Nanobody designs against a WXG100 family protein

The target is a WXG100 family type VII secretion target.

Target sequence: MTNANVTAGANHLKHALRDLMEKWEATKATWNDQVRRDFEERQLVPLESAVNAALNGMQELAEVLGRVRFECSDRNDSSW

Starting nanobody, numbered sequentially along the chain: QVQLVESGGGLVQAGGSLRLSCAASGSLSSSYIMGWYRQAPGKQRELVAAINSEGDTLYGDFVKGRFTISRGNAKNTVYLQMNSLSVEDTAVYYCAASRGFFALRRAEYWGQGTQVTVSS

This is the structural model for those sequences.
Amino acid sequence: MTNANVTAGANHLKHALRDLMEKWEATKATWNDQVRRDFEERQLVPLESAVNAALNGMQELAEVLGRVRFECSDRNDSSW
Amino acid sequence: QVQLVESGGGLVQAGGSLRLSCAASGSLSSSYIMGWYRQAPGKQRELVAAINSEGDTLYGDFVKGRFTISRGNAKNTVYLQMNSLSVEDTAVYYCAASRGFFALRRAEYWGQGTQVTVSS
């Protein structure tokens, strides 16, 4: 797996989350009660937190993969 | 300690424009989502606009292209350009910062608000 593939996957996840945000905001026109607010707090807030954690991990992975391809030609110093 | 400081509010005639600014203290991570909420007397606080660290924006439905949120180069200052203002835009405008869009309604940091008054 290359860092370009990891980066493309992260971009797809960002776009999916953005699409969810836009659709969720649009629902306020027809649904804007306490049930909606509770769903946001109980489901969407944790979902976004989990997505952001995943995106951070993918960024770190992409950086590690980039360094390995650039800095080492024989073997990785972290080989165990 | 993070503090959000709004500026740029004031009195403007209908059809006019205002630009709001919000500066965050230096301890706020550049990864925070920043945005604007507004609250008119007797109404619930409602989202005006939000912007993430990558520049993606989201607007409340009532904005309808009249307002533009942007972020300064250092990413700790946000701006709200408000055009084509009407009396219905009269409210206190609050700057907010949170780690996520869905959490922005209950954001970790809020400014004290700046009054915008649109006269007919």
């Amino acid at each position: 797996m290359t860092n370009a593939n990891v980066t493309a996957g992260a971009n797809h996840l960002k776009h999916a989350l953005r699409d969810l945000m836009e659709k969720w905001e649009a629902t306020k026109a027809t649904w804007n009660d306490q049930v909606r607010r509770d769903f946001e707090e109980r489901q969407l807030v944790p979902l976004e937190s989990a997505v952001n954690a995943a995106l951070n991990g993918m960024q770190e992975l992409a950086e590690v993969l980039g360094r390995v391809r650039f800095e080492c030609s024989d073997r990785n110093d972290s080989s165990w | 300690q993070v503090q959000l400081v709004e500026s740029g509010g004031g009195l403007v005639q209908a059809g006019g424009s205002l630009r709001l600014s919000c500066a965050a203290s230096g301890s706020l991570s550049s990864s925070y989502i920043m945005g604007w909420y507004r609250q008119a007397p007797g109404k619930q606080r409602e989202l005006v606009a939000a912007i993430n660290s990558e520049g993606d924006t989201l607007y409340g439905d009532f904005v309808k292209g009249r307002f533009t949120i942007s972020r300064g180069n250092a990413k700790n200052t946000v701006y709200l350009q408000m055009n084509s203002l009407s009396v219905e835009d009269t409210a206190v405008y609050y700057c907010a910062a949170s780690r996520g869009f869905f959490a922005l309604r209950r954001a970790e940091y809020w400014g004290q608000g700046t009054q915008v008054t649109v006269s007919s």

All structures and binding effects described here are computed, not measured.

1. F101M+R105L changes the binder's CDR3 loop. F101 rests against target M21 and makes a backbone hydrogen bond to E48, while R105 forms salt bridges with target E40 and E41 beside the like-charged R37. The result is a large predicted loss, so the start remains the running best. No reliable binding pose emerges, and the cause could be the missing ring, the missing charge or both.

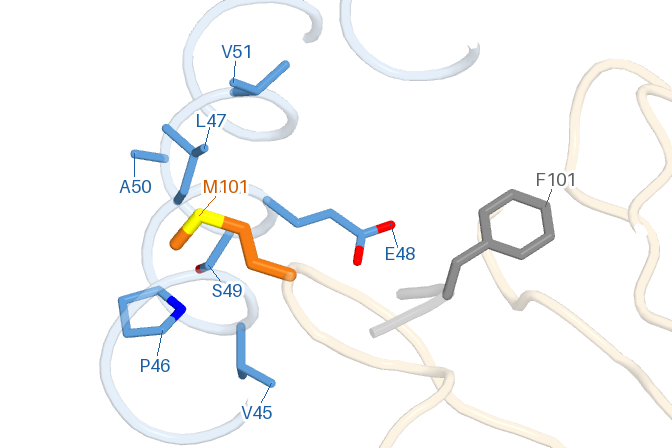
F101M overlaid on the starting pose near target V45 and E48, with the old side chain gray, the new one orange and target residues blue. Dashes in these pictures mark polar contacts in a single prediction; the description keeps to bonds found in a majority of the models.

2. F102L+R106F replaces a ring nestled among target L20, M21, W24, L44 and V45, along with an arginine paired with target E41. A large predicted loss follows, and the binder's placement is uncertain. Leucine may underfill that hydrophobic patch, and phenylalanine cannot supply a salt bridge.

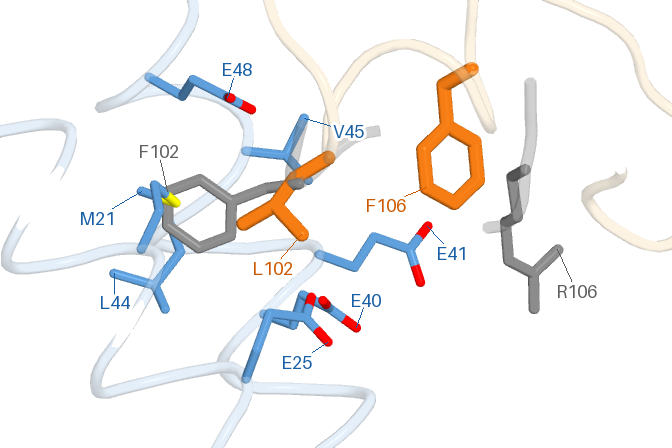
F102L+R106F with target M21, E40, E41, L44 and V45.

3. S98A+A103R alters two CDR3 residues: S98 has no consistent target contact, and A103 lies against target V45. This brings a predicted gain and becomes the running best. A98 still has no steady partner, while R103 keeps the contact with target V45 and hydrogen bonds to S49. Elsewhere, binder Q44 gains a hydrogen bond to target N32, and binder R106 stops packing against target E41. Arginine's longer reach plausibly helps, though its effect cannot be separated from that of S98A.

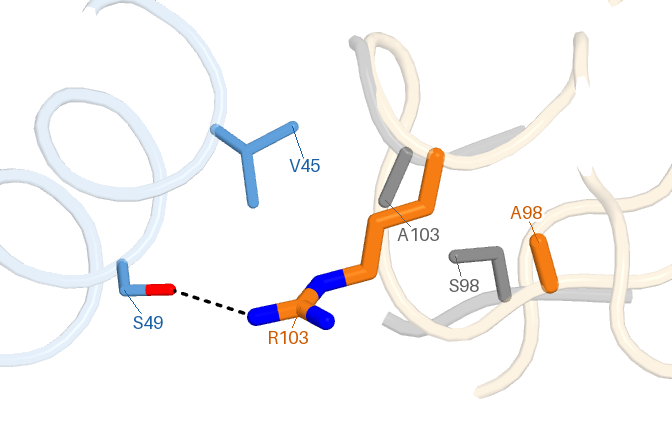
S98A+A103R with target V45 and S49.

4. I33P+F102M changes a CDR1 residue that grazes target E48, plus the ring in the hydrophobic patch. Against the new running best, it is a large predicted loss, with no dependable pose. Proline may distort CDR1, and flexible methionine may be a poor substitute for a flat ring.

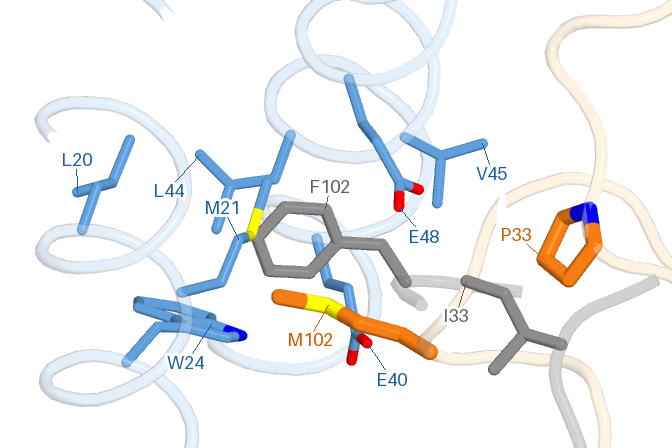
I33P+F102M with target L20, M21, W24, L44 and E48.

5. T57W+F102M combines the same ring replacement with a change in CDR2, where T57 makes a backbone hydrogen bond to target R18. The predicted loss is again large. The complex is too uncertain to read; the shared F102M is a natural suspect, but the bulky tryptophan could also contribute.

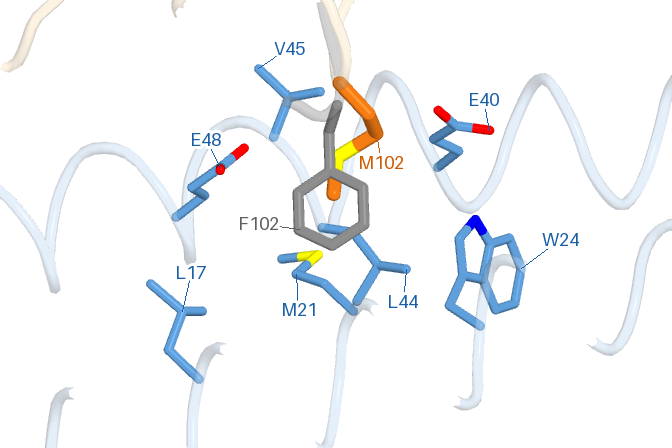
F102M among target M21, W24, L44 and V45.

6. G100E+F102W puts an acid in place of a CDR3 glycine that brushes target E48, and enlarges the ring beside target W24. It produces a large predicted loss and no trustworthy pose. Glutamate might be repelled by E48, and tryptophan might be too big for the patch.

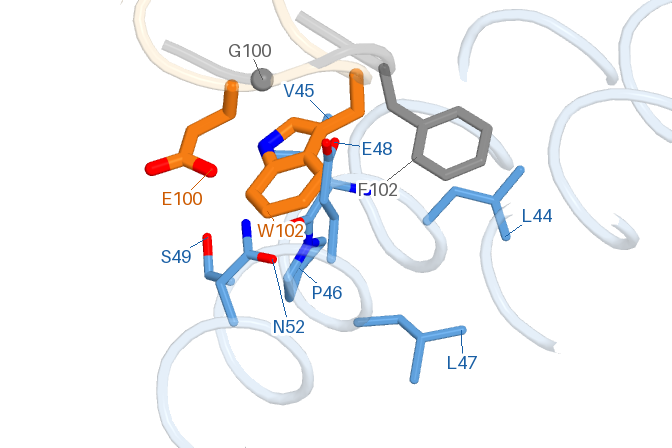
G100E+F102W overlaid on the running best's pose, near target L44, V45 and E48.

7. N52D+R105D introduces two aspartates. Binder N52, in CDR2, has no steady target contact, while R105 pairs with target E40 but presses against the positive R37. The outcome is a predicted gain, and both mutations carry forward. D52 makes no steady contact either, but D105 forms a salt bridge with target K28. Binder R103 and R106 gain bridges to target E41 and E40 respectively, although binder F102 loses touch with target V45. Reversing the charge at 105 may let the loop match the target's alternating charges better, though D52 could help indirectly.

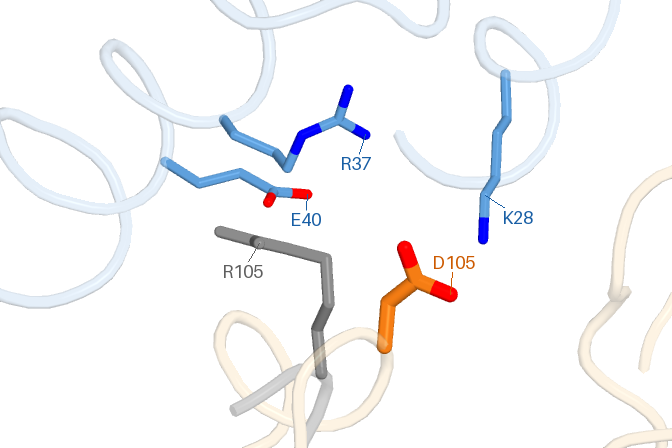
R105D with target K28, R37 and E40.

8. D105W+R106Q removes the charges that pair with target K28 on one side and E40 and E41 on the other. This gives a large predicted loss. No clear pose is available, but neutral residues cannot keep those salt bridges, which is a likely explanation.

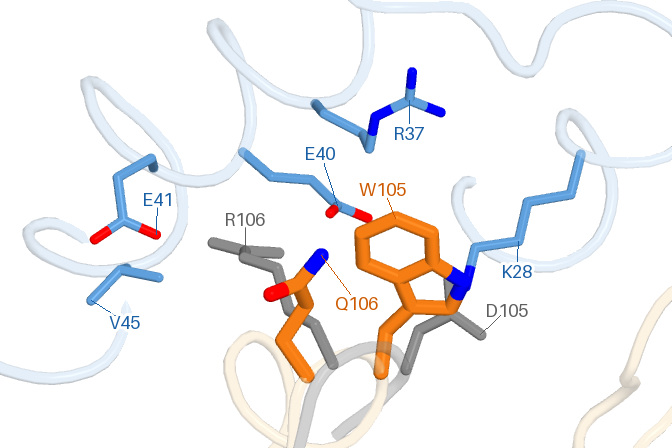
D105W+R106Q with target K28, R37, E40 and E41.

9. L58V+F102L shrinks two hydrophobic side chains. L58, in CDR2, sits against target M21 and E22, and F102 also touches M21 within its patch. A large predicted loss results, with the binding geometry unresolved. Both trims may leave gaps around the same methionine.

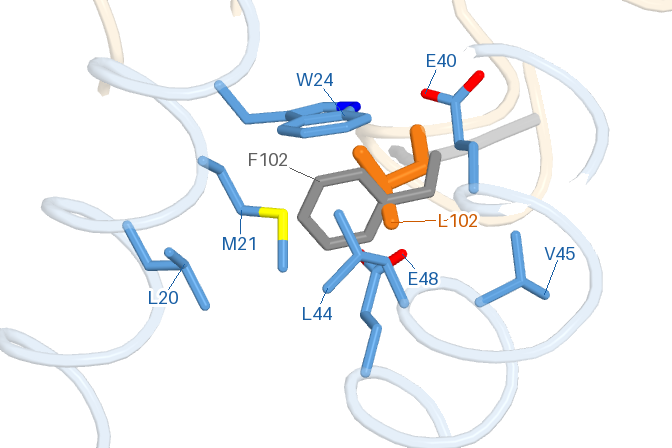
F102L with target L20, M21, W24 and L44.

10. F101K+F102M replaces the neighboring rings that both contact target M21 and make backbone hydrogen bonds to E48. The design suffers a large predicted loss and cannot be placed reliably. Losing both aromatics, while bringing a charge up to a nonpolar surface, probably undermines the packing.

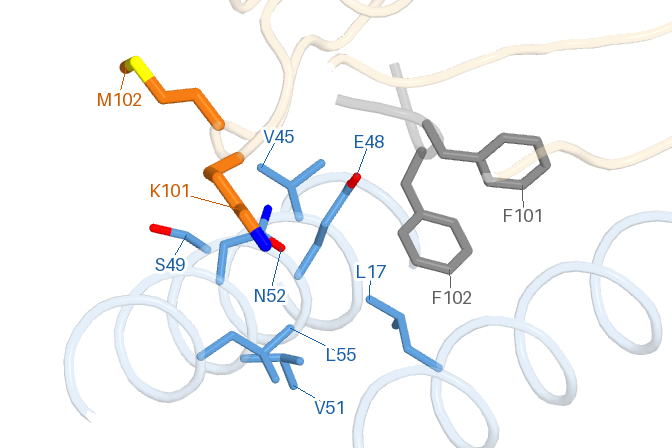
F101K+F102M overlaid on the running best's pose, near target L17, V45 and E48.

11. L58Y+D105I enlarges the leucine lying on target M21 and E22, and makes the partner of target K28 hydrophobic. Here too the predicted loss is large. Without a credible pose, crowding by tyrosine and the missing salt bridge remain only possible causes.

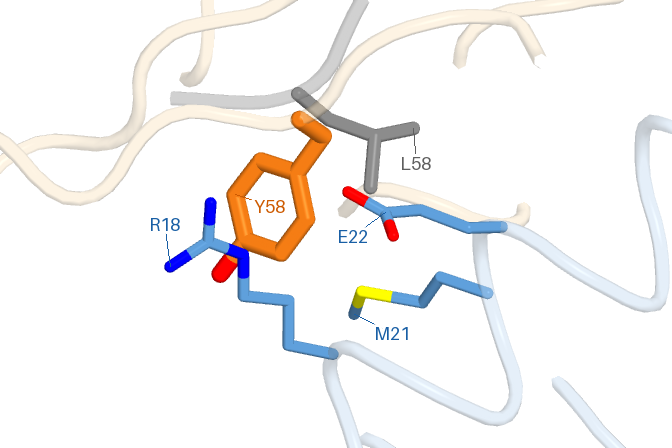
L58Y with target R18, M21 and E22.

12. L58Q+R106K makes that same leucine polar and swaps the arginine bridging target E40 and E41 for lysine. Although the positive charge stays, the result is a large predicted loss with no settled pose. Glutamine may suit target M21 poorly, and lysine may span two acids less well than arginine's broad tip.

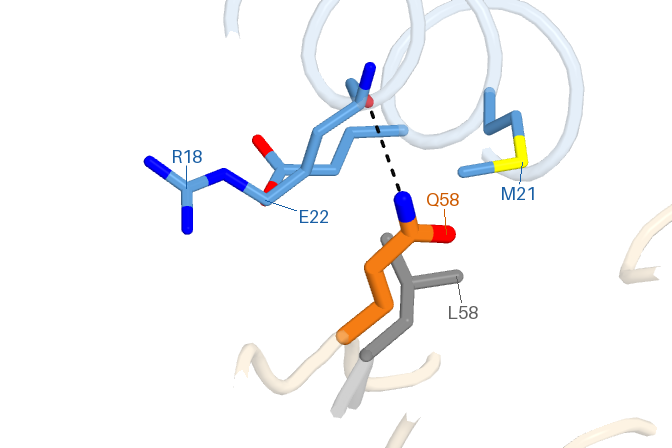
L58Q with target R18, M21 and E22.

13. T57Q+D105Y changes a threonine that now only skims target R18, and the aspartate paired with target K28. It comes out as a large predicted loss. Q57 has no steady contact, and Y105 packs against K28 without a charge to pair with it. Binder F102 picks up target E40 and V45, but binder R103 and R106 lose their respective bridges to target E41 and E40, and R106 sits near the like-charged target R37. The added packing apparently cannot make up for the disrupted charge network.

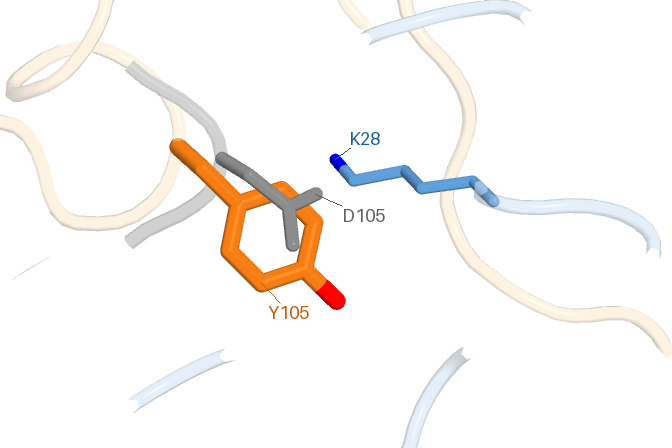
D105Y beside target K28.

14. G100V+R106L puts hydrophobic residues in place of the glycine near target E48 and the arginine bridging target E40 and E41. This is a predicted loss, though milder than the previous one. V100 packs against E48, while L106 makes only glancing contact with target R37. The lost salt bridges probably outweigh anything valine adds.

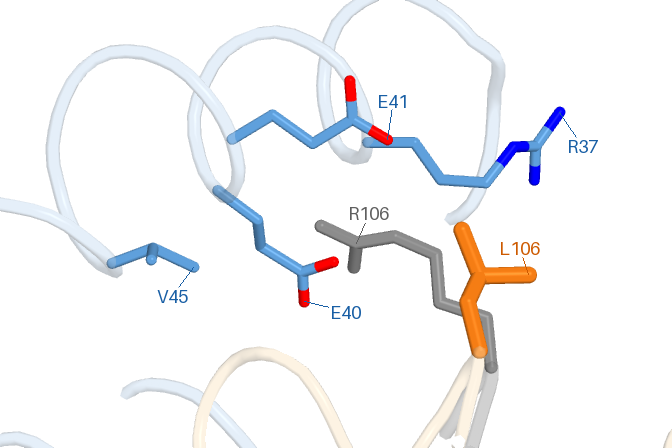
R106L with target R37, E40 and E41.

15. G100N+D105Y again changes the glycine by target E48, this time with the aspartate that pairs with target K28. The pair yields a predicted loss. N100 lies against target V45 and E48 and hydrogen bonds to S49, and Y105 leans on K28. The new contacts alone do not explain the result; giving up the salt bridge may cost more than they return.

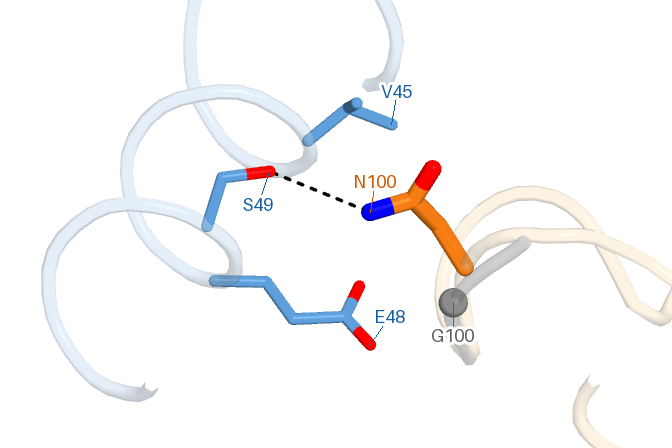
G100N with target V45, E48 and S49.

16. G100A+F101N adds a methyl group to the glycine beside target E48 and replaces the ring on target M21 with a small amide. The predicted loss is large, and no convincing pose appears. Asparagine probably covers M21 poorly, and alanine may restrict a loop shape that glycine allows.

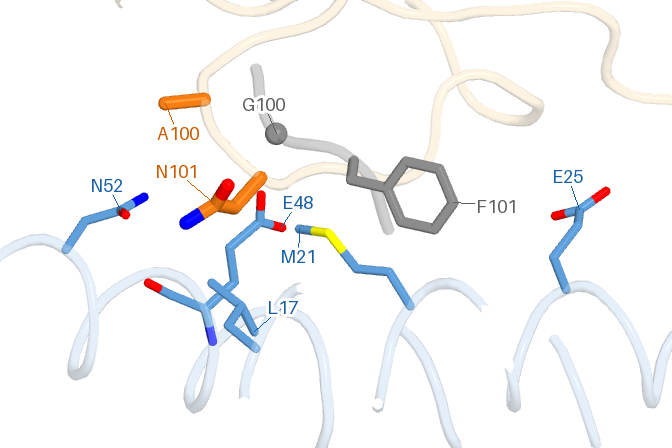
G100A+F101N overlaid on the running best's pose, near target M21, E25 and E48.

17. I33V+F101Y shortens a CDR1 residue that now has no steady target contact, and adds a hydroxyl to the ring on target M21. A predicted gain makes this the running best. Y101 keeps the M21 packing and the backbone hydrogen bond to target E48, while adding hydrogen bonds to the M21 backbone and to target E25, which it also rests against. V33 lightly touches E48, and binder R103 now packs against target E41. Tyrosine likely helps by preserving the ring while reaching polar partners, though V33 may share the credit.

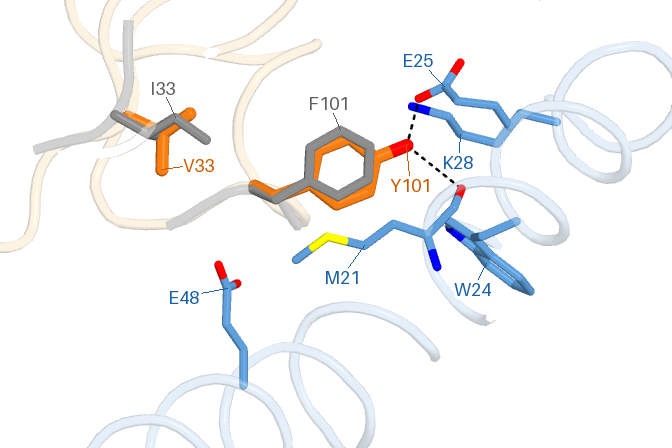
I33V+F101Y with target M21, W24, E25 and E48.

The best overall is design 17, a large predicted gain over the start, with a confidently modelled interface. It carries I33V+N52D+S98A+F101Y+A103R+R105D.

Final sequence: QVQLVESGGGLVQAGGSLRLSCAASGSLSSSYVMGWYRQAPGKQRELVAAIDSEGDTLYGDFVKGRFTISRGNAKNTVYLQMNSLSVEDTAVYYCAAARGYFRLDRAEYWGQGTQVTVSS

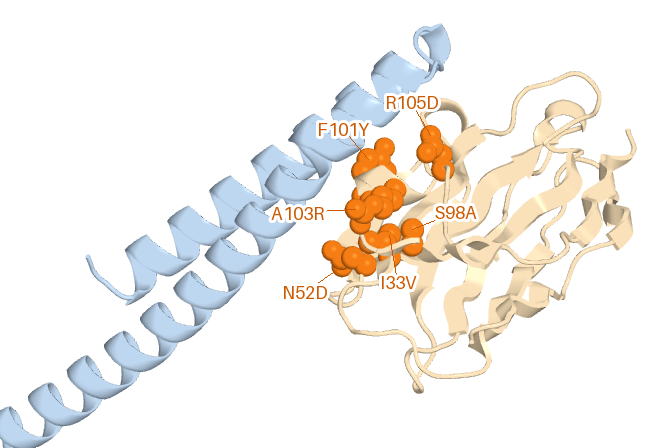
The final complex, with the target pale blue, the binder pale orange and side chains that differ from the start as orange spheres.

Against this helical surface, the predictions favor an aromatic core beside well-matched charges. The core is phenylalanine at binder 102, against target L20, M21, W24 and L44, and tyrosine at 101, against target M21 and E25; both make backbone hydrogen bonds to target E48. Leucine at binder 58 covers target M21 and E22, and the binder's framework L47 meets target E25. For the charges, the predictions favor arginines at binder 103 and 106, facing the target's E40 and E41 pair, and aspartate at 105, which bridges target K28 and R36 in the final model despite lying near E40.

They disfavor replacing binder F102, L58 or R106, removing the ring at 101, putting a bulky neutral residue at 105, or adding a side chain at G100. Every design with such a change shows a predicted loss, but because the mutations come in pairs, these are patterns across designs and do not isolate any single residue.